# A helical minibinder on an ArsR-family regulator

The surface covered by the binder is a largely helical, hydrophobic patch with charged edges, on an ArsR-family transcriptional regulator from Thermoproteaceae. The 76-residue minibinder lay across it with two helices. All structures and outcomes here were predicted by a model, and none was measured experimentally.

Target sequence: MIEKILGSPLRIRIILALWEMGEINATELAKRLETNYSQLISHIKLLASYGLVEERRIGRIRLVKLRNSELVKMLVNALKQADESIKRGKADVTYE

Starting binder sequence: MTRKQLEAAAKFAMELVEERAEGYVEEAAKESPEARREAEKEAERFLKNLRASFEKFIEREERKEREEAGEEEEDQ

Backbone model:
């Protein structure tokens, strides 16, 4: 029986990783998230199309970061709060 | 920047948070039906409040643009 511990979708993992690490090389980000570069870039382009992520190039290096905006801050805070609620719920259940 | 762009971004952001909240509910479901129901209520309240916050943010951004345009145009 496979445990139903749902990891976050790649889109969410990208957002949280960029929040934590700041601007990072796309190749390095793909490595850290254990995904291939093509999949990462597809998600980066999607996130950028909604104004959540910025890309810039320095030669052959592609750098990626979260856009510095209130919307992004609201999103990141909401994702972290959802995670905290899950942890709190588990602690309450196991304590009793 | 535009109202339409802000709405699309906020809708996308809500979908991401909803997806994470679904995982929260499913984790609670492993414990009991009661835990599932409680998690669903908590998630619903959280998402409702978050959606309202995004709507207020969009309205604030729209107001800022009207004030900037009005200050420059004067007549409207």
């Amino acid at each position: 029986m496979i445990e139903k511990i749902l990891g976050s979708p790649l889109r969410i993992r990208i957002i949280l990783a960029l929040w934590e690490m700041g601007e990072i090389n796309a190749t390095e980000l793909a490595k850290r998230l254990e995904t291939n570069y093509s999949q990462l870039i597809s998600h980066i382009k999607l996130l950028a199309s909604y104004g959540l992520v910025e890309e810039r190039r320095i030669g052959r290096i592609r750098l990626v970061k979260l856009r510095n905006s209130e919307l992004v801050k609201m999103l990141v805070n909401a994702l972290k709060q959802a995670d905290e609620s899950i942890k709190r719920g588990k602690a309450d259940v196991t304590y009793e | 920047m535009t109202r339409k762009q802000l709405e699309a971004a906020a809708k996308f952001a809500m979908e991401l948070v909803e997806e994470r909240a679904e995982g929260y509910v499913e984790e609670a479901a492993k414990e009991s039906p009661e835990a599932r129901r409680e998690a669903e209520k908590e998630a619903e309240r959280f998402l409702k409040n978050l959606r309202a916050s995004f709507e207020k943010f969009i309205e604030r951004e729209e107001r800022k643009e009207r004030e900037e345009a009005g200050e420059e145009e004067e007549d409207q």

Every substitution was made in the binder. Each variant was built on, and compared with, the best design so far, called the working design.

## 1. p.Tyr24Leu

Binder Tyr24, in helix 1, rested against target Ser85 and Ile86. Replacing it with leucine was predicted to stabilize the complex greatly, and this variant became the working design.

Leu24 kept target Ile86, left Ser85 and reached Ala82 and Lys87. In helix 2, binder Ala43 gained contact with target Ile86, and binder Phe46 with target Ala82. Removing the bulky ring may have let both helices settle more closely.

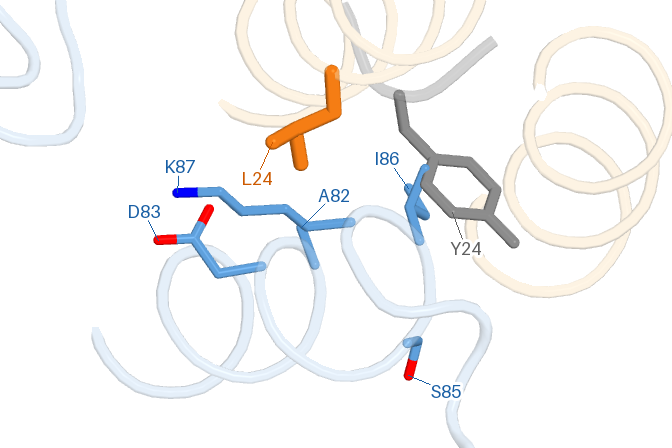
p.Tyr24Leu beside target Ala82, Ser85, Ile86 and Lys87, with the old side chain gray, the new one orange and target residues blue. Only one of the repeated predictions is pictured each time, with dashes for its possible hydrogen bonds; a bond that most other predictions lack is treated as absent in the text.

## 2. p.Glu68Ala

Binder Glu68, late in helix 2, had no lasting contact with the target. Alanine there left predicted affinity essentially unchanged, and the working design stayed as it was.

Ala68 was also out of contact, which probably explains the indifference. A salt bridge appeared elsewhere, between binder Glu27 and target Lys87, without evident benefit.

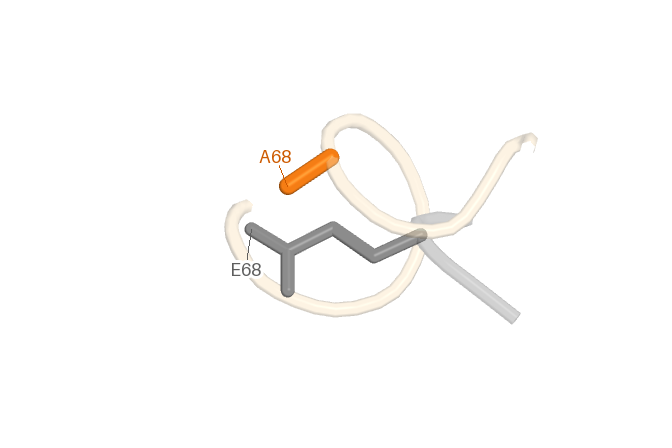
p.Glu68Ala, with no target residue near enough to be drawn.

## 3. p.Glu18Arg/p.Glu38Ser/p.Ala43Lys/p.Phe57Trp

Binder Glu18 in helix 1 and Glu38 in helix 2 did not engage the target. Also in helix 2, Ala43 touched target Ile86, and Phe57 lay on target Glu70, Leu71 and Met74. The four substitutions together were computed to be favorable, and all entered the working design.

Arg18 and Ser38 stayed off the interface, Lys43 and Trp57 kept their predecessors' partners, and binder Ala13 loosened from target Leu75. The larger indole of Trp57 may have covered its patch more fully, but no substitution was tested alone, so none could be credited.

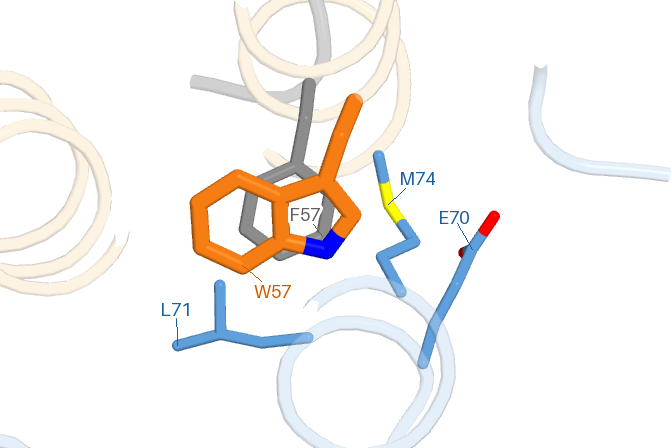
p.Phe57Trp with target Glu70, Leu71 and Met74.

## 4. p.Ser53Glu

Binder Ser53, in helix 2, only grazed target Met74. Glutamate in its place was computed to be neutral and was not kept.

Glu53 brushed the same methionine just as lightly. The position seemed peripheral enough to accept a charge without gaining from it.

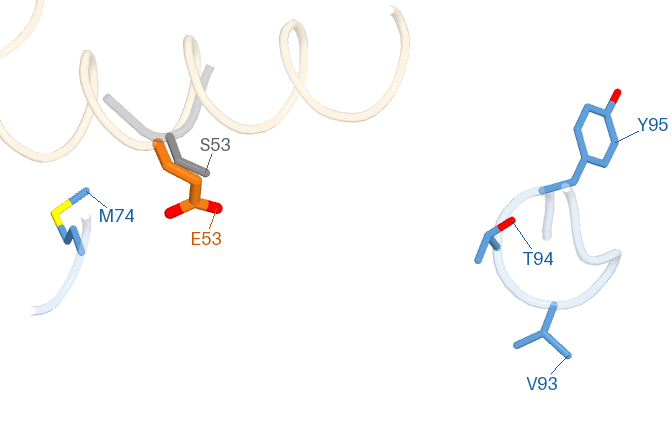
p.Ser53Glu near target Met74, Val93, Thr94 and Tyr95.

## 5. p.Ala8Tyr/p.Phe12Leu/p.Ala13Tyr/p.Arg45Asp

In binder helix 1, Phe12 sat among target Leu46, Leu47, Tyr50 and Leu52, while Ala8 skimmed target Tyr50 and Ala13 skimmed target Leu71 and Leu75. Binder Arg45, in helix 2, had no regular partner. This combination was predicted to destabilize the complex severely and was dropped.

The model could not place the binder reliably, so no new contacts could be read. Two tyrosines may have crowded spaces that suited alanine, and leucine may have underfilled the phenylalanine's pocket.

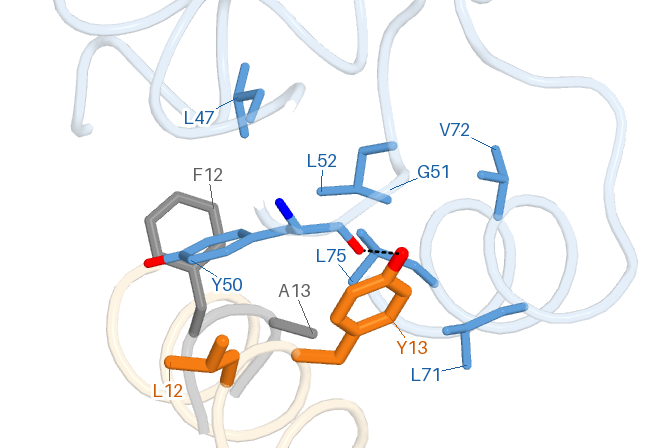
p.Phe12Leu and p.Ala13Tyr with target Leu47, Tyr50, Leu52, Leu71 and Leu75.

## 6. p.Leu50Phe

Binder Leu50, in helix 2, packed against target Ala78. With phenylalanine there, predicted affinity was lower, so leucine stayed.

Phe50 touched both Ala78 and Met74 of the target. Binder Ala13 regained target Leu75, but binder Val17 lost target Leu79. The rigid ring probably disturbed neighboring packing by more than its added contact was worth.

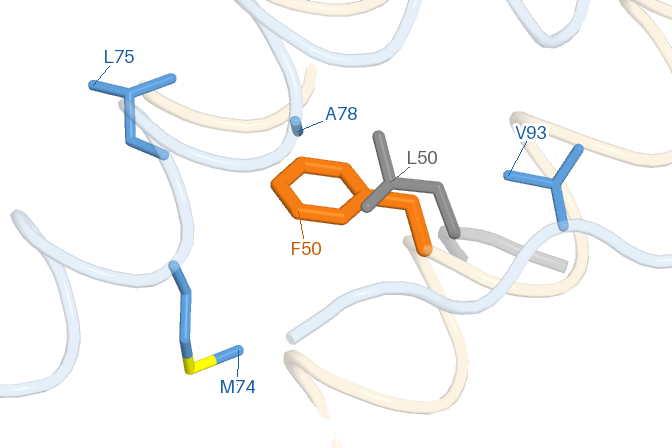
p.Leu50Phe with target Met74, Leu75 and Ala78.

## 7. p.Ala35Leu

Binder Ala35, early in helix 2, made no persistent target contact. Enlarging it to leucine made little difference to predicted affinity, and the substitution was set aside.

Leu35 reached Lys90 and Val93 in the target's C-terminal tail. That segment may be too mobile to reward extra packing.

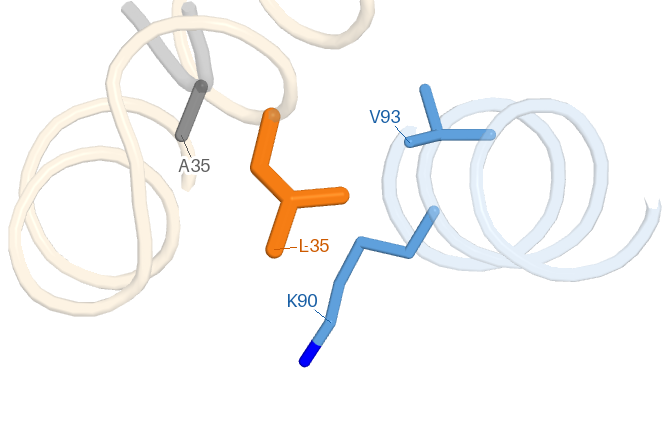
p.Ala35Leu with target Lys90 and Val93.

## 8. p.Ala39Val

Binder Ala39, one turn further along helix 2, lay at the fringe of target Ile86. Valine was predicted neither to stabilize nor to destabilize the complex appreciably, and was not adopted.

Val39 packed against target Ile86, Gly89 and Lys90, while binder Lys43 lost its hold on Ile86. One contact may simply have replaced another.

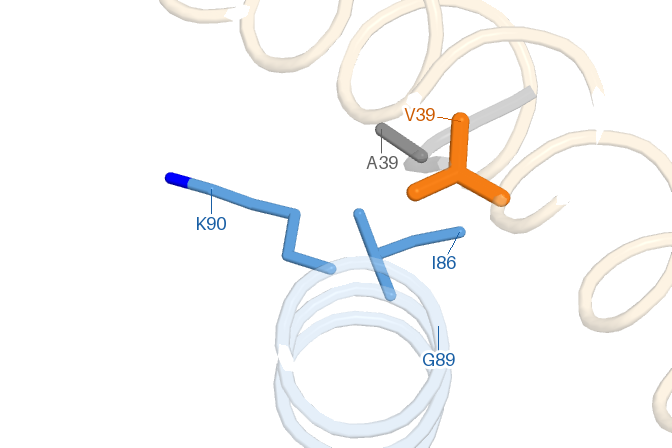
p.Ala39Val with target Ile86, Gly89 and Lys90.

## 9. p.Glu34Arg

Binder Glu34, near the start of helix 2, had no steady partner on the target. Reversing its charge with arginine was computed to be neutral, and glutamate remained.

Arg34 leaned on target Val93 but formed no salt bridge. As with binder Leu35, touching the tail seemed to add little.

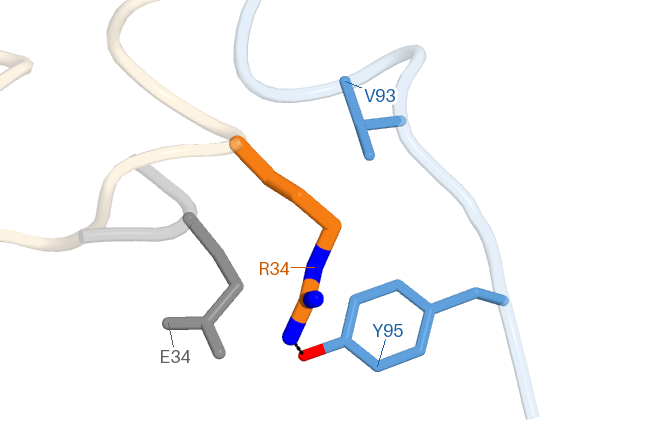
p.Glu34Arg with target Val93 and Tyr95.

## 10. p.Arg20Met/p.Phe46Ile/p.Arg60Ile/p.Glu61Ile

Binder Arg20, in helix 1, rested on target Leu79. In helix 2, Phe46 spanned target Ala78, Gln81, Ala82 and Ser85, Arg60 formed a salt bridge with target Glu70, and Glu61 sat near that same negative charge. The set was computed to be unfavorable and was not carried forward.

Met20 spread over target Ile12, Leu16, Leu79 and Asp83, Ile46 lost target Ser85, and neither Ile60 nor Ile61 held a contact. Binder Leu24 and Lys43 also lost target Asp83 and Ile86, respectively. Giving up the salt bridge may have outweighed the new packing and the relief of repulsion. Three β-branched isoleucines could also have weakened helix 2.

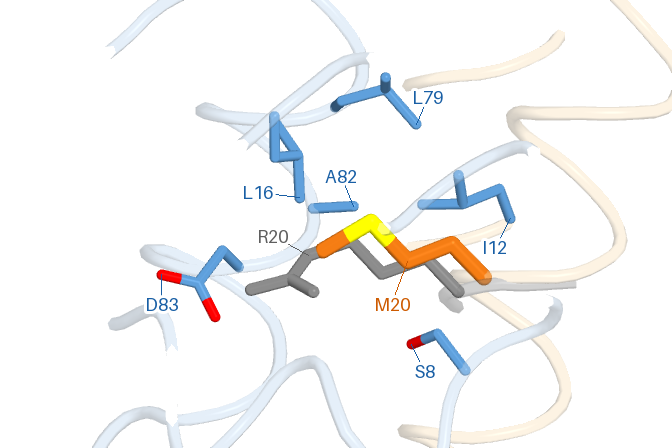
p.Arg20Met with target Ile12, Leu16, Leu79 and Asp83.

## 11. p.Phe12Leu/p.Leu16Asp/p.Phe46Asn/p.Glu61His

Binder Phe12 occupied the target's pocket at Leu46, Leu47, Tyr50 and Leu52, and binder Leu16, a turn away, lay against target Arg11 and Leu75. In helix 2, Phe46 covered its patch from target Ala78 to Ser85, and Glu61 neighbored target Glu70. Predicted affinity was far lower with the four substitutions, and the working design stood.

No trustworthy binding pose emerged. Burying aspartate against a leucine would be costly even with an arginine nearby, and shrinking Phe12 may have compounded this, although the individual effects could not be separated.

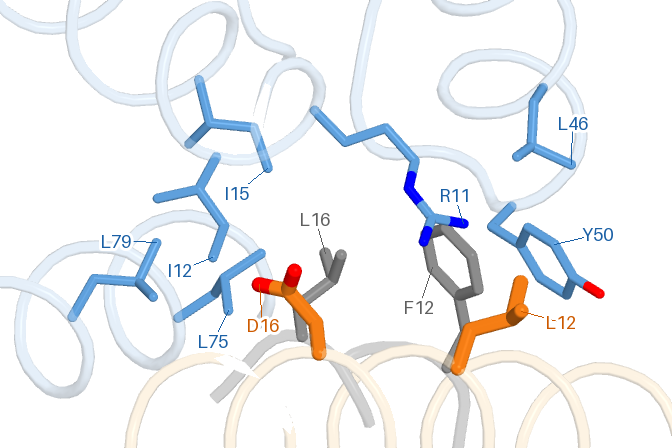
p.Phe12Leu and p.Leu16Asp, laid onto the earlier design's pose, with target Arg11, Ile12, Leu46, Tyr50 and Leu75.

## 12. p.Ala8Val/p.Phe12Leu/p.Glu27Asn/p.Glu61Ala

In binder helix 1, Ala8 grazed target Tyr50, Phe12 filled the adjoining pocket and Glu27 had no stable contact. Binder Glu61, in helix 2, lay close to target Glu70. The variant was computed to be strongly unfavorable and was discarded.

Val8 packed on target Tyr50, while Asn27 and Ala61 made no lasting contacts. Leu12 kept target Tyr50 and Leu52 but no longer reached Leu46 or Leu47, suggesting a partly empty pocket. All three steep losses thus far shared p.Phe12Leu, making it the leading suspect, though it always came with other substitutions.

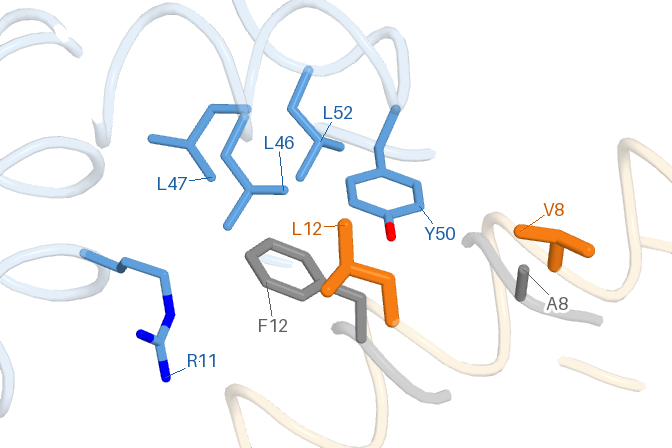
p.Phe12Leu and p.Ala8Val with target Leu46, Leu47, Tyr50 and Leu52.

## 13. p.Leu24Glu

Binder Leu24, in helix 1, now contacted target Ala82, Asp83, Ile86 and Lys87. Predicted affinity was about the same with glutamate, and leucine was retained.

Glu24 packed on target Asp83 and Ile86, despite sharing the aspartate's charge. The contacts did not explain this tolerance. It suggested that the earlier gain here owed more to removing tyrosine than to leucine's hydrophobicity.

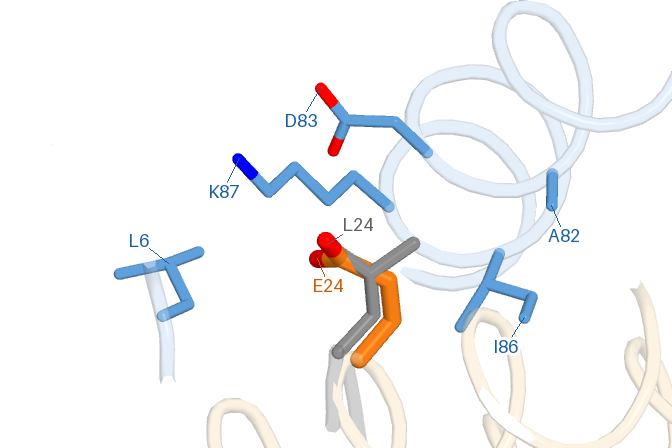
p.Leu24Glu with target Ala82, Asp83, Ile86 and Lys87.

## 14. p.Glu27Gly

Binder Glu27, toward the end of helix 1, held no consistent target contact. Glycine had no appreciable effect on the computed stability of the complex and was not kept.

Gly27 likewise had no partner. Glycine tends to weaken helices, but apparently mattered little at this spot outside the interface.

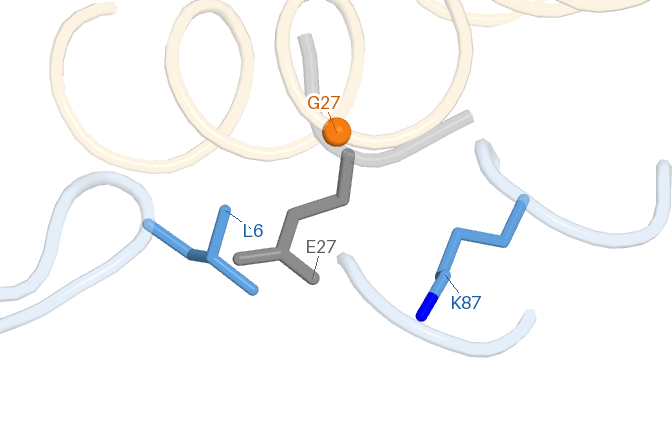
p.Glu27Gly near target Leu6 and Lys87.

## 15. p.Ala39Val/p.Glu42Ile/p.Phe46Asn/p.Phe54Leu

Along binder helix 2, Ala39 brushed target Ile86 and Glu42 packed against it. Phe46 lay over target Ala78, Gln81, Ala82 and Ser85, and Phe54 over target Leu71 and Met74. Together the substitutions were computed to be neutral, leaving the working design unaltered.

Val39 touched target Ser85 and Ile86, Ile42 touched Ser85, and Leu54 kept only Met74. Asn46 exchanged broad packing for a hydrogen bond to the backbone of target Ala78. Binder Leu16 and Arg20 gained target Ile12 and binder Leu50 gained target Met74, while binder Leu24 and Lys43 each lost a contact. Gains may have offset the two missing rings. This tolerance also made p.Phe46Asn a less likely cause of the decline in variant 11.

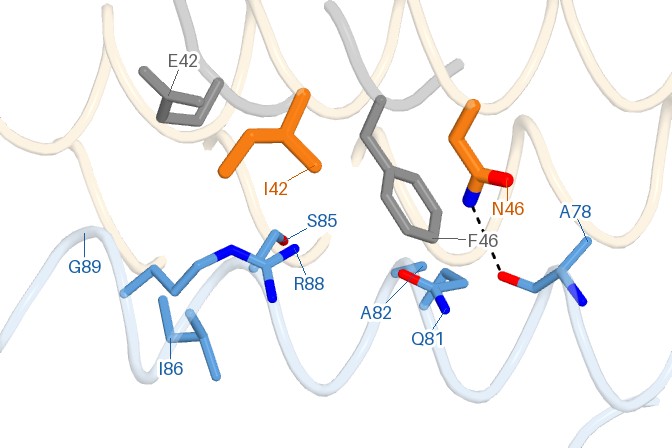
p.Phe46Asn and p.Glu42Ile with target Ala78, Gln81, Ala82, Ser85 and Ile86.

## 16. p.Arg20Phe/p.Glu42Asn/p.Arg45Leu/p.Ser53Leu

Binder Arg20, in helix 1, contacted target Leu79. In helix 2, Glu42 rested on target Ile86, Arg45 was unengaged and Ser53 skimmed target Met74. Predicted affinity hardly moved, and none of these substitutions was adopted.

Phe20 covered target Ile12, Leu79 and Ala82, but binder Val17 lost target Leu79. Asn42 still packed on target Ile86 and hydrogen-bonded to the backbone of Ser85 and Ile86. Leu45 reached target Ala91, and Leu53 remained marginal. The ring may have displaced existing packing, with the other additions too peripheral to help.

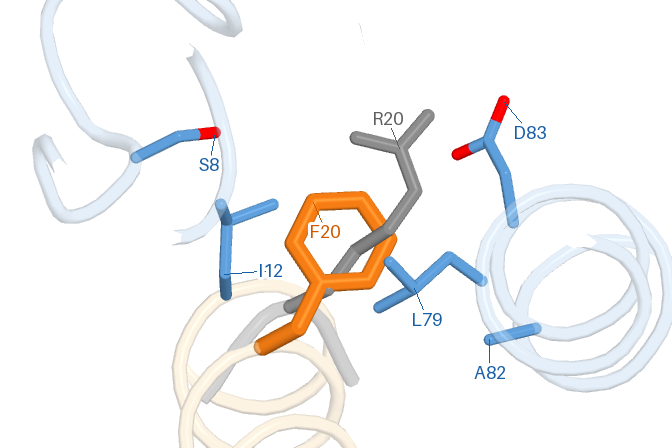
p.Arg20Phe with target Ile12, Leu79, Ala82 and Asp83.

## What the predictions favor against this target

The best design was variant 3, carrying p.Glu18Arg/p.Tyr24Leu/p.Glu38Ser/p.Ala43Lys/p.Phe57Trp. Its interface was modelled with confidence, and its predicted affinity was far higher than that of the starting binder.

Final binder sequence: MTRKQLEAAAKFAMELVRERAEGLVEEAAKESPEARRSAEKEKERFLKNLRASFEKWIEREERKEREEAGEEEEDQ

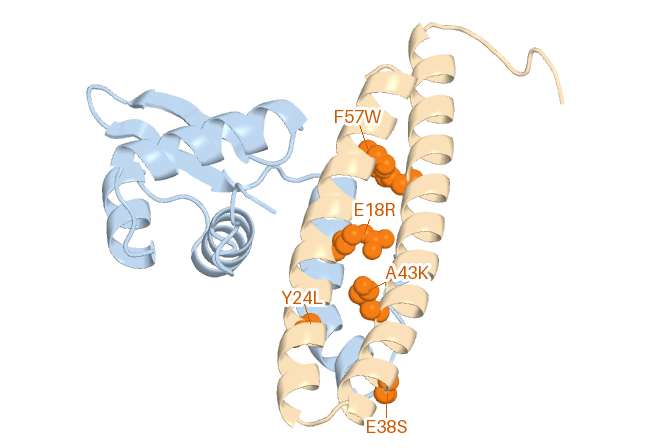
The final complex, with the target pale blue, the binder pale orange and side chains that differ from the start as orange spheres.

On binder helix 1, the predictions favored an aromatic Phe12 filling the target's pocket at Leu46, Leu47, Tyr50 and Leu52, with small residues at positions 8 and 13. Hydrophobic Leu16 and Val17 covered target Leu75, Ala78 and Leu79. At position 24, leucine was much preferred to tyrosine, and glutamate did about as well as leucine.

On binder helix 2, leucine suited position 50, opposite target Ala78, better than phenylalanine. Phe54 and Trp57 covered target Leu71 and Met74, although the rings at 46 and 54 proved replaceable in one combination. Salt bridges from binder Glu19 to target Arg11 and from binder Arg60 to target Glu70 flanked the interface, but neither was tested in isolation.

The predictions argued against extra bulk at binder position 50 and, from combined variants only, against shrinking Phe12, charging position 16 or giving up Arg60. Reaching for the target's tail brought no computed benefit, and a close fit on the central hydrophobic patch appeared to matter more than added contacts around it.